The surface this binder covers is a patch of helix faces and the loops beside them. It has greasy ground for aromatic and aliphatic side chains, a few charged residues, and exposed backbone that can take hydrogen bonds. It belongs to a SnoaL-like domain-containing protein from Actinomycetota, and the binder is a nanobody. Every structure here, and every verdict on binding, comes from computation; nothing was measured in a laboratory.

Target sequence: MGSDDVETVRSIYEAFARGDVDAVFAAMVDDIEWDESPGMPYGGVYHGREEIVSKVFGPILTDVDGFTAEPDEILPLGEDRVFAQGRHGGRGARGPVDARFVHLWTVRDGKVTRYQQLADTQRFREAVGR

Starting binder sequence: QVQLVESGGGLVQAGGSLRLSCAASGITVSRNHMGWYRQAPGKERELVAGIFGREGTTYYADSVKGRFTISRDNAKNTVYLQMNSLKPEDTAVYYCAASRPGSLSFDYWGQGTQVTVSS

Residues are numbered sequentially along each chain, not by an antibody scheme. In the starting model, the binder's Phe52, Leu104 and Phe106 lie on target Leu61, with Phe52 also reaching Val53 and Leu104 reaching Phe16. Binder Tyr59 covers Ser54, Gly58 and Pro59. Binder Glu55 pairs with target Arg49 but sits near target Asp22, which has the same charge. Each design below changes the incumbent, the best binder so far.

### Design 1: Tyr59His + Leu104Val

**Problem.** Does Tyr59His + Leu104Val improve complementarity at the interface with the target?

**Solution.** No, binding is predicted to worsen, and the starting binder remains the incumbent. Tyr59, in CDR2, lies on target Ser54, Gly58 and Pro59; Leu104, in CDR3, lies on Phe16 and Leu61. The new model is too uncertain to give contacts for either replacement. Both mutations shrink a side chain that fills space on the target, which may be the cost, but the pair cannot be separated.

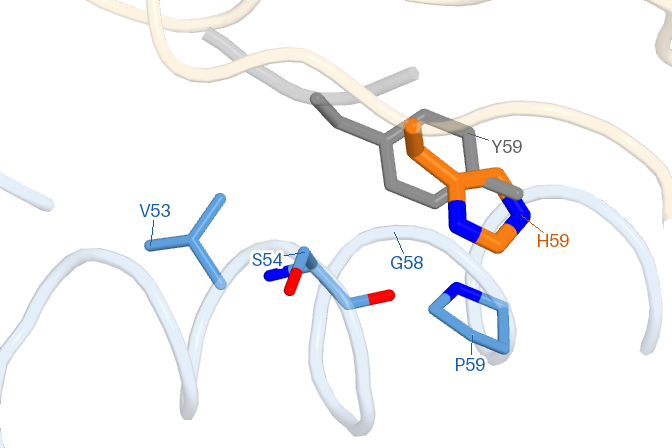
Close-up of Tyr59His with target Val53, Ser54, Gly58 and Pro59; the old side chain is gray, the new one orange and the target blue. These views use one predicted model apiece and draw its polar contacts as dashes; the text goes by what most predictions agree on, which may be fewer bonds.

### Design 2: Gly53Lys + Tyr59Leu

**Problem.** Please excuse the basic question, but what does Gly53Lys + Tyr59Leu do to affinity for the target?

**Solution.** It reduces it, according to the prediction, so the incumbent stands. Gly53, in CDR2, makes only slight contact with target Asp22, while Tyr59 covers Ser54, Gly58 and Pro59. No reliable new contacts can be read from the model. Leucine is greasy but lacks tyrosine's aromatic ring, so lost coverage is a plausible reason. The lysine arrives at the same time, however, and could share the blame.

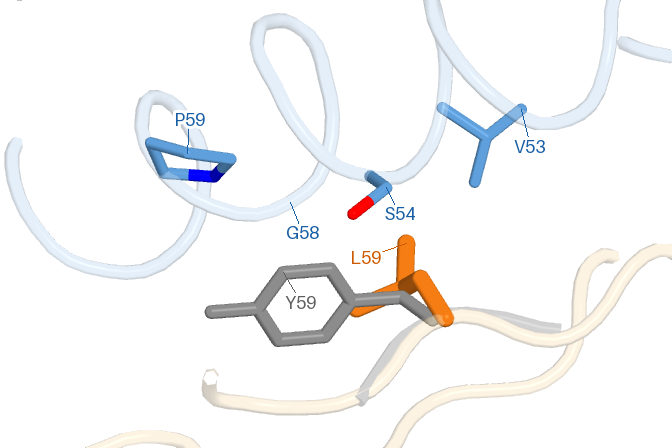
Close-up of Tyr59Leu, laid onto the earlier design's pose, with target Val53, Ser54, Gly58 and Pro59.

### Design 3: Glu55Asn + Thr57Phe

**Problem.** I'm worried Glu55Asn + Thr57Phe might wreck binding. Should I be?

**Solution.** Yes, binding is predicted to worsen, and the incumbent is kept. Both positions are in CDR2 and both touch target Arg49: Glu55 through a salt bridge, Thr57 through a hydrogen bond. Thr57 also rests on Val53. The model does not place the new residues dependably. Asparagine has no charge to offer Arg49, and phenylalanine cannot replace threonine's side-chain hydrogen bond, so a poorer match to Arg49 is a reasonable inference. Which mutation matters more is unknown.

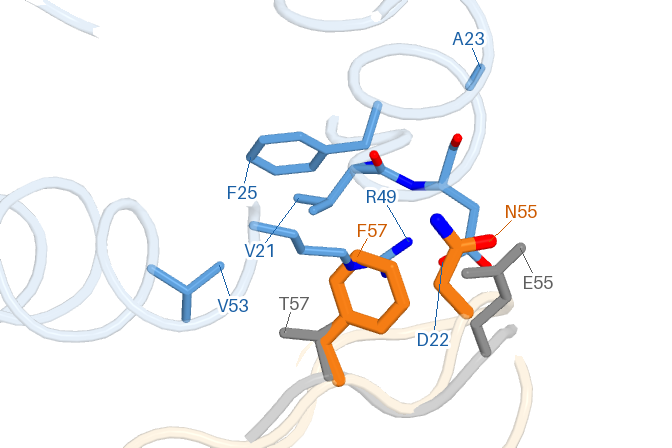
Close-up of Thr57Phe and Glu55Asn, laid onto the earlier design's pose, with target Val21, Asp22, Ala23, Phe25, Arg49 and Val53.

### Design 4: Glu55His

**Problem.** What would you expect if Glu55His were applied to the binder and then tested against the target?

**Solution.** Expect weaker binding, likely; the incumbent is unchanged. Here Glu55 is replaced alone, so the predicted loss belongs to this mutation. Glutamate forms a salt bridge with target Arg49, though its charge also sits uncomfortably close to Asp22. Histidine's contacts cannot be read with confidence. It cannot supply the negative charge that pairs with Arg49, and that may outweigh any relief near Asp22.

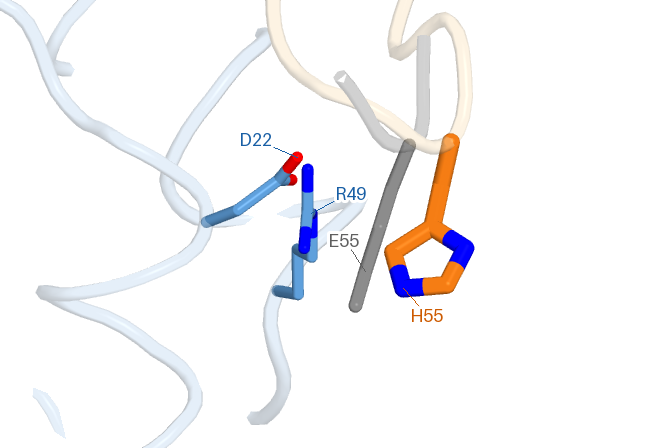
Close-up of Glu55His with target Asp22 and Arg49.

### Design 5: Glu55Asp

**Problem.** I was wondering whether you might tell me if the Glu55Asp change makes this binder a weaker binder of the target.

**Solution.** Yes, a weaker binder, by the prediction, and the incumbent holds its place. The old glutamate pairs with target Arg49 and lies near Asp22. Aspartate keeps the negative charge but is one carbon shorter. No trustworthy contacts emerge for it. It may serve Arg49 less well while still bringing like charge towards Asp22, so keeping the charge is evidently not enough.

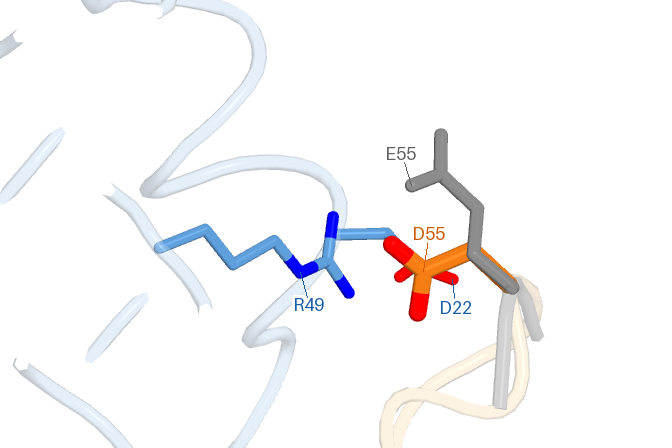
Close-up of Glu55Asp, laid onto the earlier design's pose, with target Asp22 and Arg49.

### Design 6: His33Arg + Tyr59Met

**Problem.** Does His33Arg + Tyr59Met improve complementarity at the interface with the target?

**Solution.** No, the predicted binding is worse, and the incumbent remains. His33, in CDR1, uses its side chain to hydrogen-bond the backbone of target Gly19 and also rests on Val21. Tyr59 covers Ser54, Gly58 and Pro59. The model leaves both new side chains unresolved. Arginine is longer and charged, and methionine lacks an aromatic ring; either change could hurt, and this design cannot say which does.

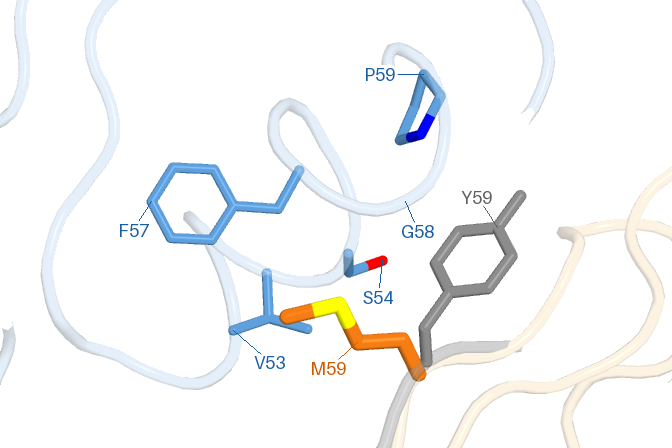
Close-up of Tyr59Met, laid onto the earlier design's pose, with target Val53, Ser54, Phe57, Gly58 and Pro59.

### Design 7: His33Arg

**Problem.** Please excuse the basic question, but what does His33Arg do to affinity for the target?

**Solution.** Reduces it, the prediction says, and the incumbent is retained. With Tyr59 left intact, the arginine is seen to be unfavorable by itself. His33 contacts the Gly19 backbone and Val21 in the target; what arginine would contact is not clear from the model. Its larger, charged side chain probably suits the space beside greasy Val21 poorly.

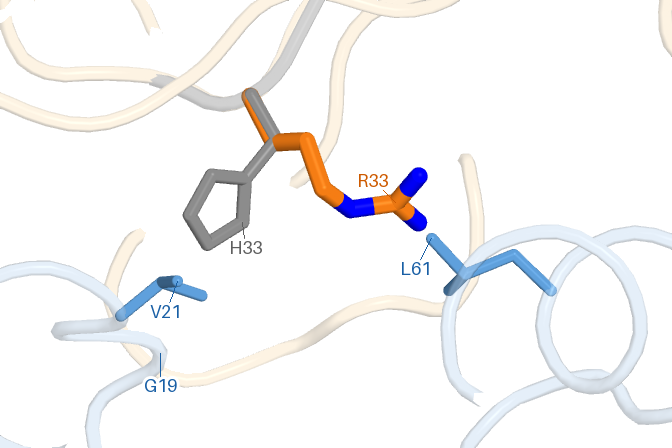
Close-up of His33Arg, laid onto the earlier design's pose, with target Gly19, Val21 and Leu61.

### Design 8: Gly102Phe

**Problem.** I'm worried Gly102Phe might wreck binding. Should I be?

**Solution.** Yes, binding is predicted to worsen, so the incumbent carries on. Gly102, in CDR3, meets target Arg18 through a hydrogen bond between the two backbones. The contacts of the phenylalanine are not modelled with confidence. Glycine has no side chain, so a likely explanation is that a large ring has no room where the two backbones run close.

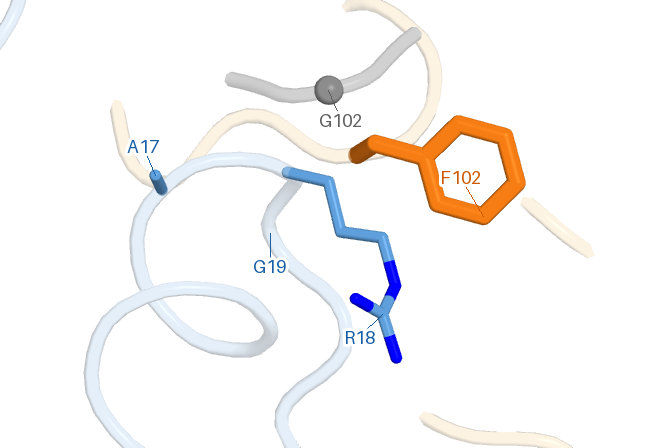
Close-up of Gly102Phe with target Ala17, Arg18 and Gly19.

### Design 9: Phe52Pro + Arg54Val

**Problem.** What would you expect if Phe52Pro + Arg54Val were applied to the binder and then tested against the target?

**Solution.** Expect weaker binding, likely, with the incumbent still in place. Both residues are in CDR2. Phe52 lies on target Val53 and Leu61, and Arg54 hydrogen-bonds Asp22 through its backbone. The replacements have no dependable contacts. Proline offers far less greasy surface than phenylalanine and is rigid, which may disturb the loop. The valine could contribute too, and the two effects are not separated.

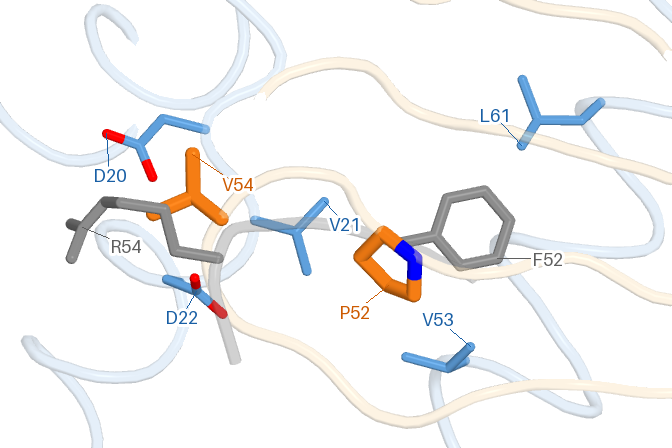
Close-up of Phe52Pro and Arg54Val, laid onto the earlier design's pose, with target Asp20, Val21, Asp22, Val53 and Leu61.

### Design 10: Gly102Phe + Ser103Asn

**Problem.** I was wondering whether you might tell me if the Gly102Phe + Ser103Asn change makes this binder a weaker binder of the target.

**Solution.** Yes, a weaker binder, as predicted, and the incumbent does not change. Gly102 shares a backbone hydrogen bond with target Arg18, while Ser103 only grazes Arg18 and Gly19. The new contacts are again unclear. Phenylalanine at 102 is already predicted to be harmful alone, and its bulk remains the likeliest problem. Asparagine at 103 does not rescue it, but its own effect stays unknown.

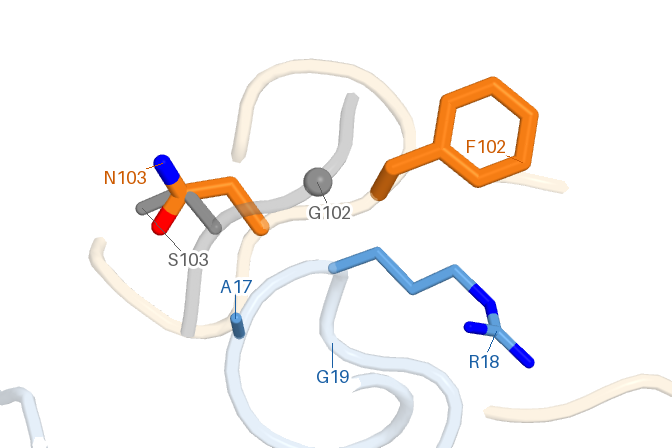
Close-up of Gly102Phe and Ser103Asn with target Ala17, Arg18 and Gly19.

### Design 11: Phe52Ile

**Problem.** Does Phe52Ile improve complementarity at the interface with the target?

**Solution.** No, binding is predicted to be about unchanged, and the incumbent keeps Phe52. The phenylalanine touches target Val53 and Leu61; the isoleucine touches Val21 instead. Around it, His33 trades its Gly19 hydrogen bond and Val21 contact for Leu61, Tyr37 gains contact and a hydrogen bond with Thr62, and Tyr59 loses Pro59. These gains and losses may roughly cancel, with isoleucine still greasy enough for this surface.

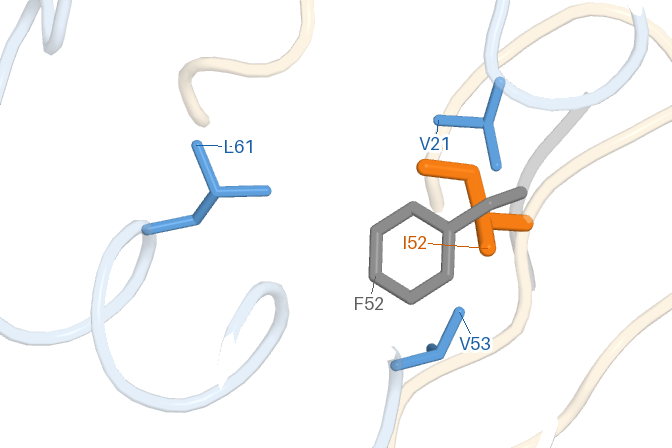
Close-up of Phe52Ile with target Val21, Val53 and Leu61.

### Design 12: Leu104Gly

**Problem.** Please excuse the basic question, but what does Leu104Gly do to affinity for the target?

**Solution.** It is expected to reduce it, so the incumbent stays. Leu104 lies against target Phe16 and Leu61. The model gives no firm contacts for the glycine, but the chemistry is simple: with no side chain, it cannot fill that greasy space. As the only mutation here, it suggests that position 104 matters.

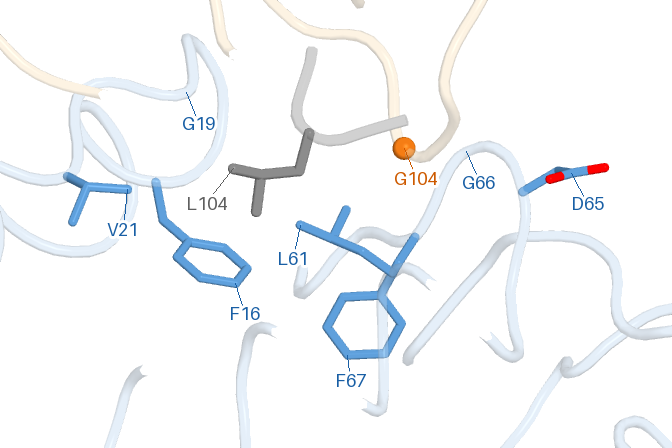
Close-up of Leu104Gly, laid onto the earlier design's pose, with target Phe16, Gly19, Val21, Leu61, Asp65, Gly66 and Phe67.

### Design 13: Arg54Lys + Leu104Phe

**Problem.** I'm worried Arg54Lys + Leu104Phe might wreck binding. Should I be?

**Solution.** No, it should enhance it, by the prediction, and this design becomes the incumbent. Lys54 keeps the backbone hydrogen bond to target Asp22 that Arg54 made. Phe104 keeps Leu104's contacts with Phe16 and Leu61 and adds Phe57. Elsewhere, Leu47 gains a backbone hydrogen bond to Thr62, and the Ser105 side chain gains one to the Gly66 backbone. The larger aromatic at 104 is a likely contributor, though the mutations are not tested apart.

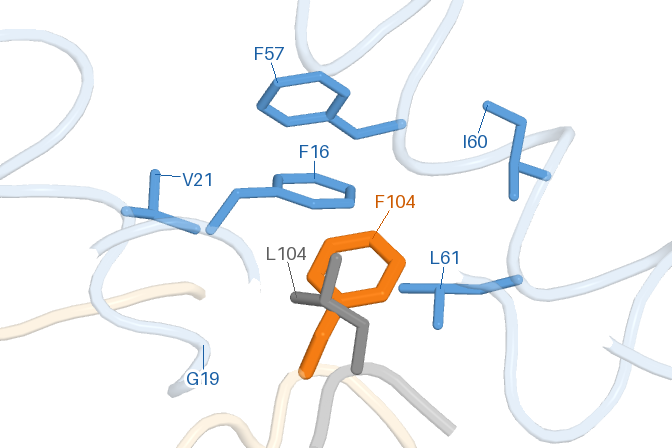
Close-up of Leu104Phe with target Phe16, Gly19, Val21, Phe57, Ile60 and Leu61.

### Design 14: His33Asn

**Problem.** What would you expect if His33Asn were applied to the binder and then tested against the target?

**Solution.** Expect much stronger binding, probably; the design replaces the incumbent. Asn33 keeps the side-chain hydrogen bond to the backbone of target Gly19 but gives up histidine's contact with Val21. Binder Phe52 now touches Val21 instead. A plausible reading is that the smaller polar residue keeps the useful bond while leaving Val21 to a greasier neighbor. The contacts alone hardly account for so large a predicted gain.

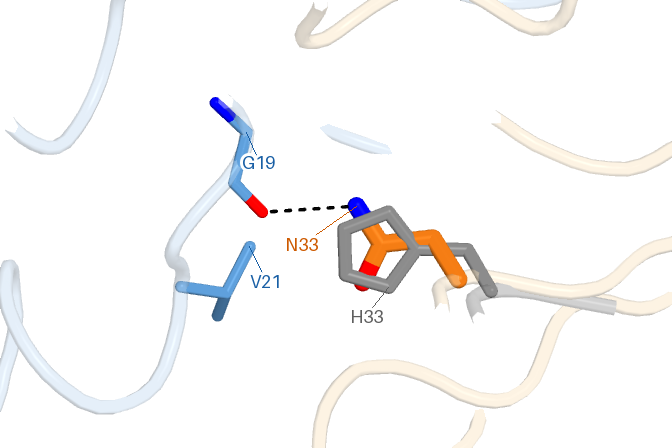
Close-up of His33Asn with target Gly19 and Val21.

### Design 15: Glu55Leu + Ser99Asn

**Problem.** I was wondering whether you might tell me if the Glu55Leu + Ser99Asn change makes this binder a weaker binder of the target.

**Solution.** Not weaker; stronger, in fact, as far as the prediction goes, and both mutations are carried forward. Glu55's salt bridge with target Arg49 disappears, but so does its like charge near Asp22. Leu55 rests on Asp22 and hydrogen-bonds it through its backbone. Asn99, in CDR3, only skims Arg18 and Gly19, where Ser99 had no steady contact. Gly102 and Ser103 lose backbone bonds to Arg18. Relief of the charge clash may help, but it cannot be the whole story, since uncharged asparagine at 55 did poorly beside another mutation, in an earlier background.

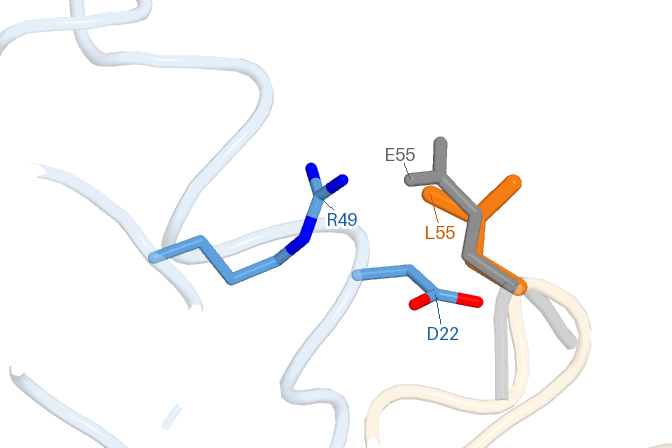
Close-up of Glu55Leu with target Asp22 and Arg49.

### Design 16: Arg100Ser

**Problem.** Does Arg100Ser improve complementarity at the interface with the target?

**Solution.** No, binding is predicted to stay about the same, and the incumbent keeps Arg100. This CDR3 residue has no steady contact with the target, either as arginine or as serine. Removing a long, charged side chain probably matters little where it has no partner.

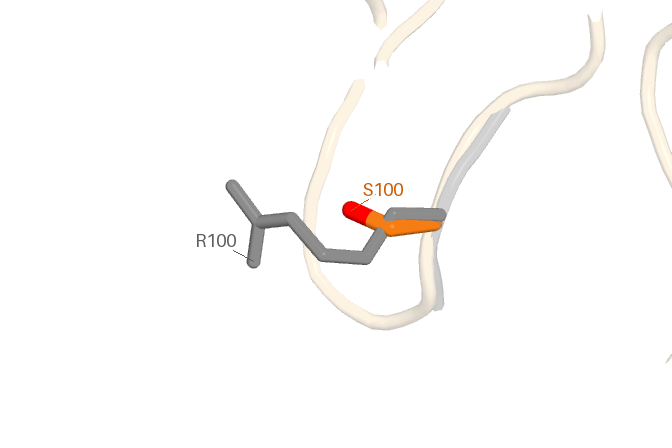
Close-up of Arg100Ser; no target residue is close enough to be drawn.

### Design 17: Thr58Arg

**Problem.** Please excuse the basic question, but what does Thr58Arg do to affinity for the target?

**Solution.** Leaves it more or less alone, the prediction suggests, so the incumbent keeps Thr58. Threonine in CDR2 has only a marginal contact with target Val53, and arginine has the same. The added size and charge seem to find nothing new to work with.

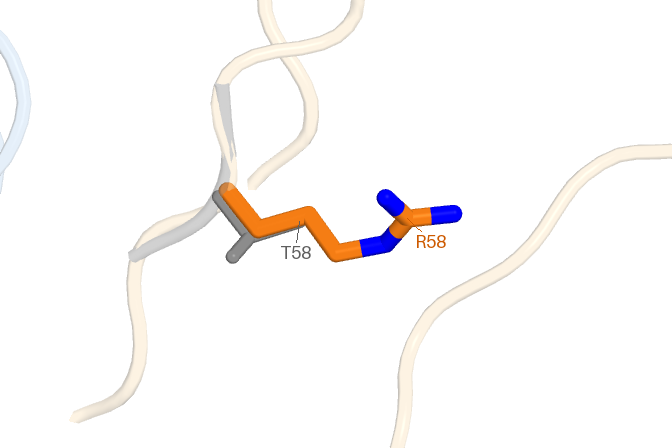
Close-up of Thr58Arg; no target residue is close enough to be drawn.

### The best design

Design 15 is the overall best, predicted to bind much more strongly than the starting binder. It carries His33Asn, Arg54Lys, Glu55Leu, Ser99Asn and Leu104Phe.

Final binder sequence: QVQLVESGGGLVQAGGSLRLSCAASGITVSRNNMGWYRQAPGKERELVAGIFGKLGTTYYADSVKGRFTISRDNAKNTVYLQMNSLKPEDTAVYYCAANRPGSFSFDYWGQGTQVTVSS

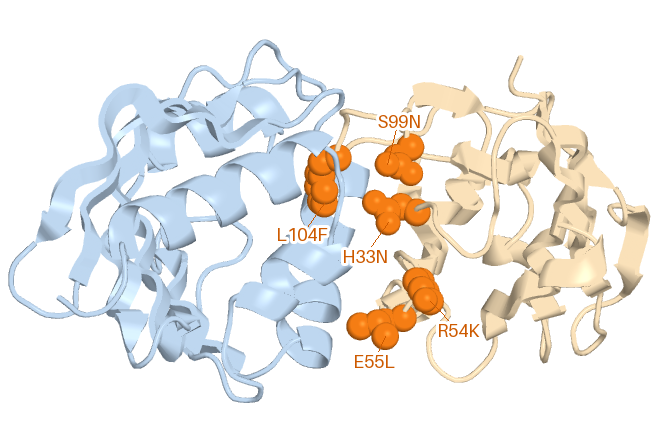
The whole final complex, with the target pale blue, the binder pale orange and the side chains that differ from the start shown as orange spheres.

### What this target wants from a binder

The predictions favor a greasy, well-filled center. At 104, a large aromatic looks best: phenylalanine reaches target Phe16, Phe57, Leu61 and Phe67 in the final model, glycine is predicted to be harmful, and valine did poorly in company. Position 52 also wants a greasy side chain, with phenylalanine and isoleucine about equal; proline is doubtful. Keep tyrosine at 59, since histidine, leucine and methionine all appeared in weaker designs, though never alone.

At 33, the predictions favor a small polar side chain that can bond the Gly19 backbone, and disfavor arginine. At 102, keep glycine and avoid phenylalanine. Threonine at 57 is worth keeping for its bond to Arg49, although its only replacement was tested alongside another.

Position 55 needs the most care. Histidine and aspartate are each predicted to weaken the starting binder, yet leucine, joined by Ser99Asn, appears in a stronger design built on a changed background. That favors a greasy residue near Asp22 without proving that leucine deserves the credit. At 54, lysine is compatible with good predicted binding, and the backbone bond to Asp22 survives the change. Finally, positions 58 and 100 make little contact, so the mutations tried there offer little predicted return.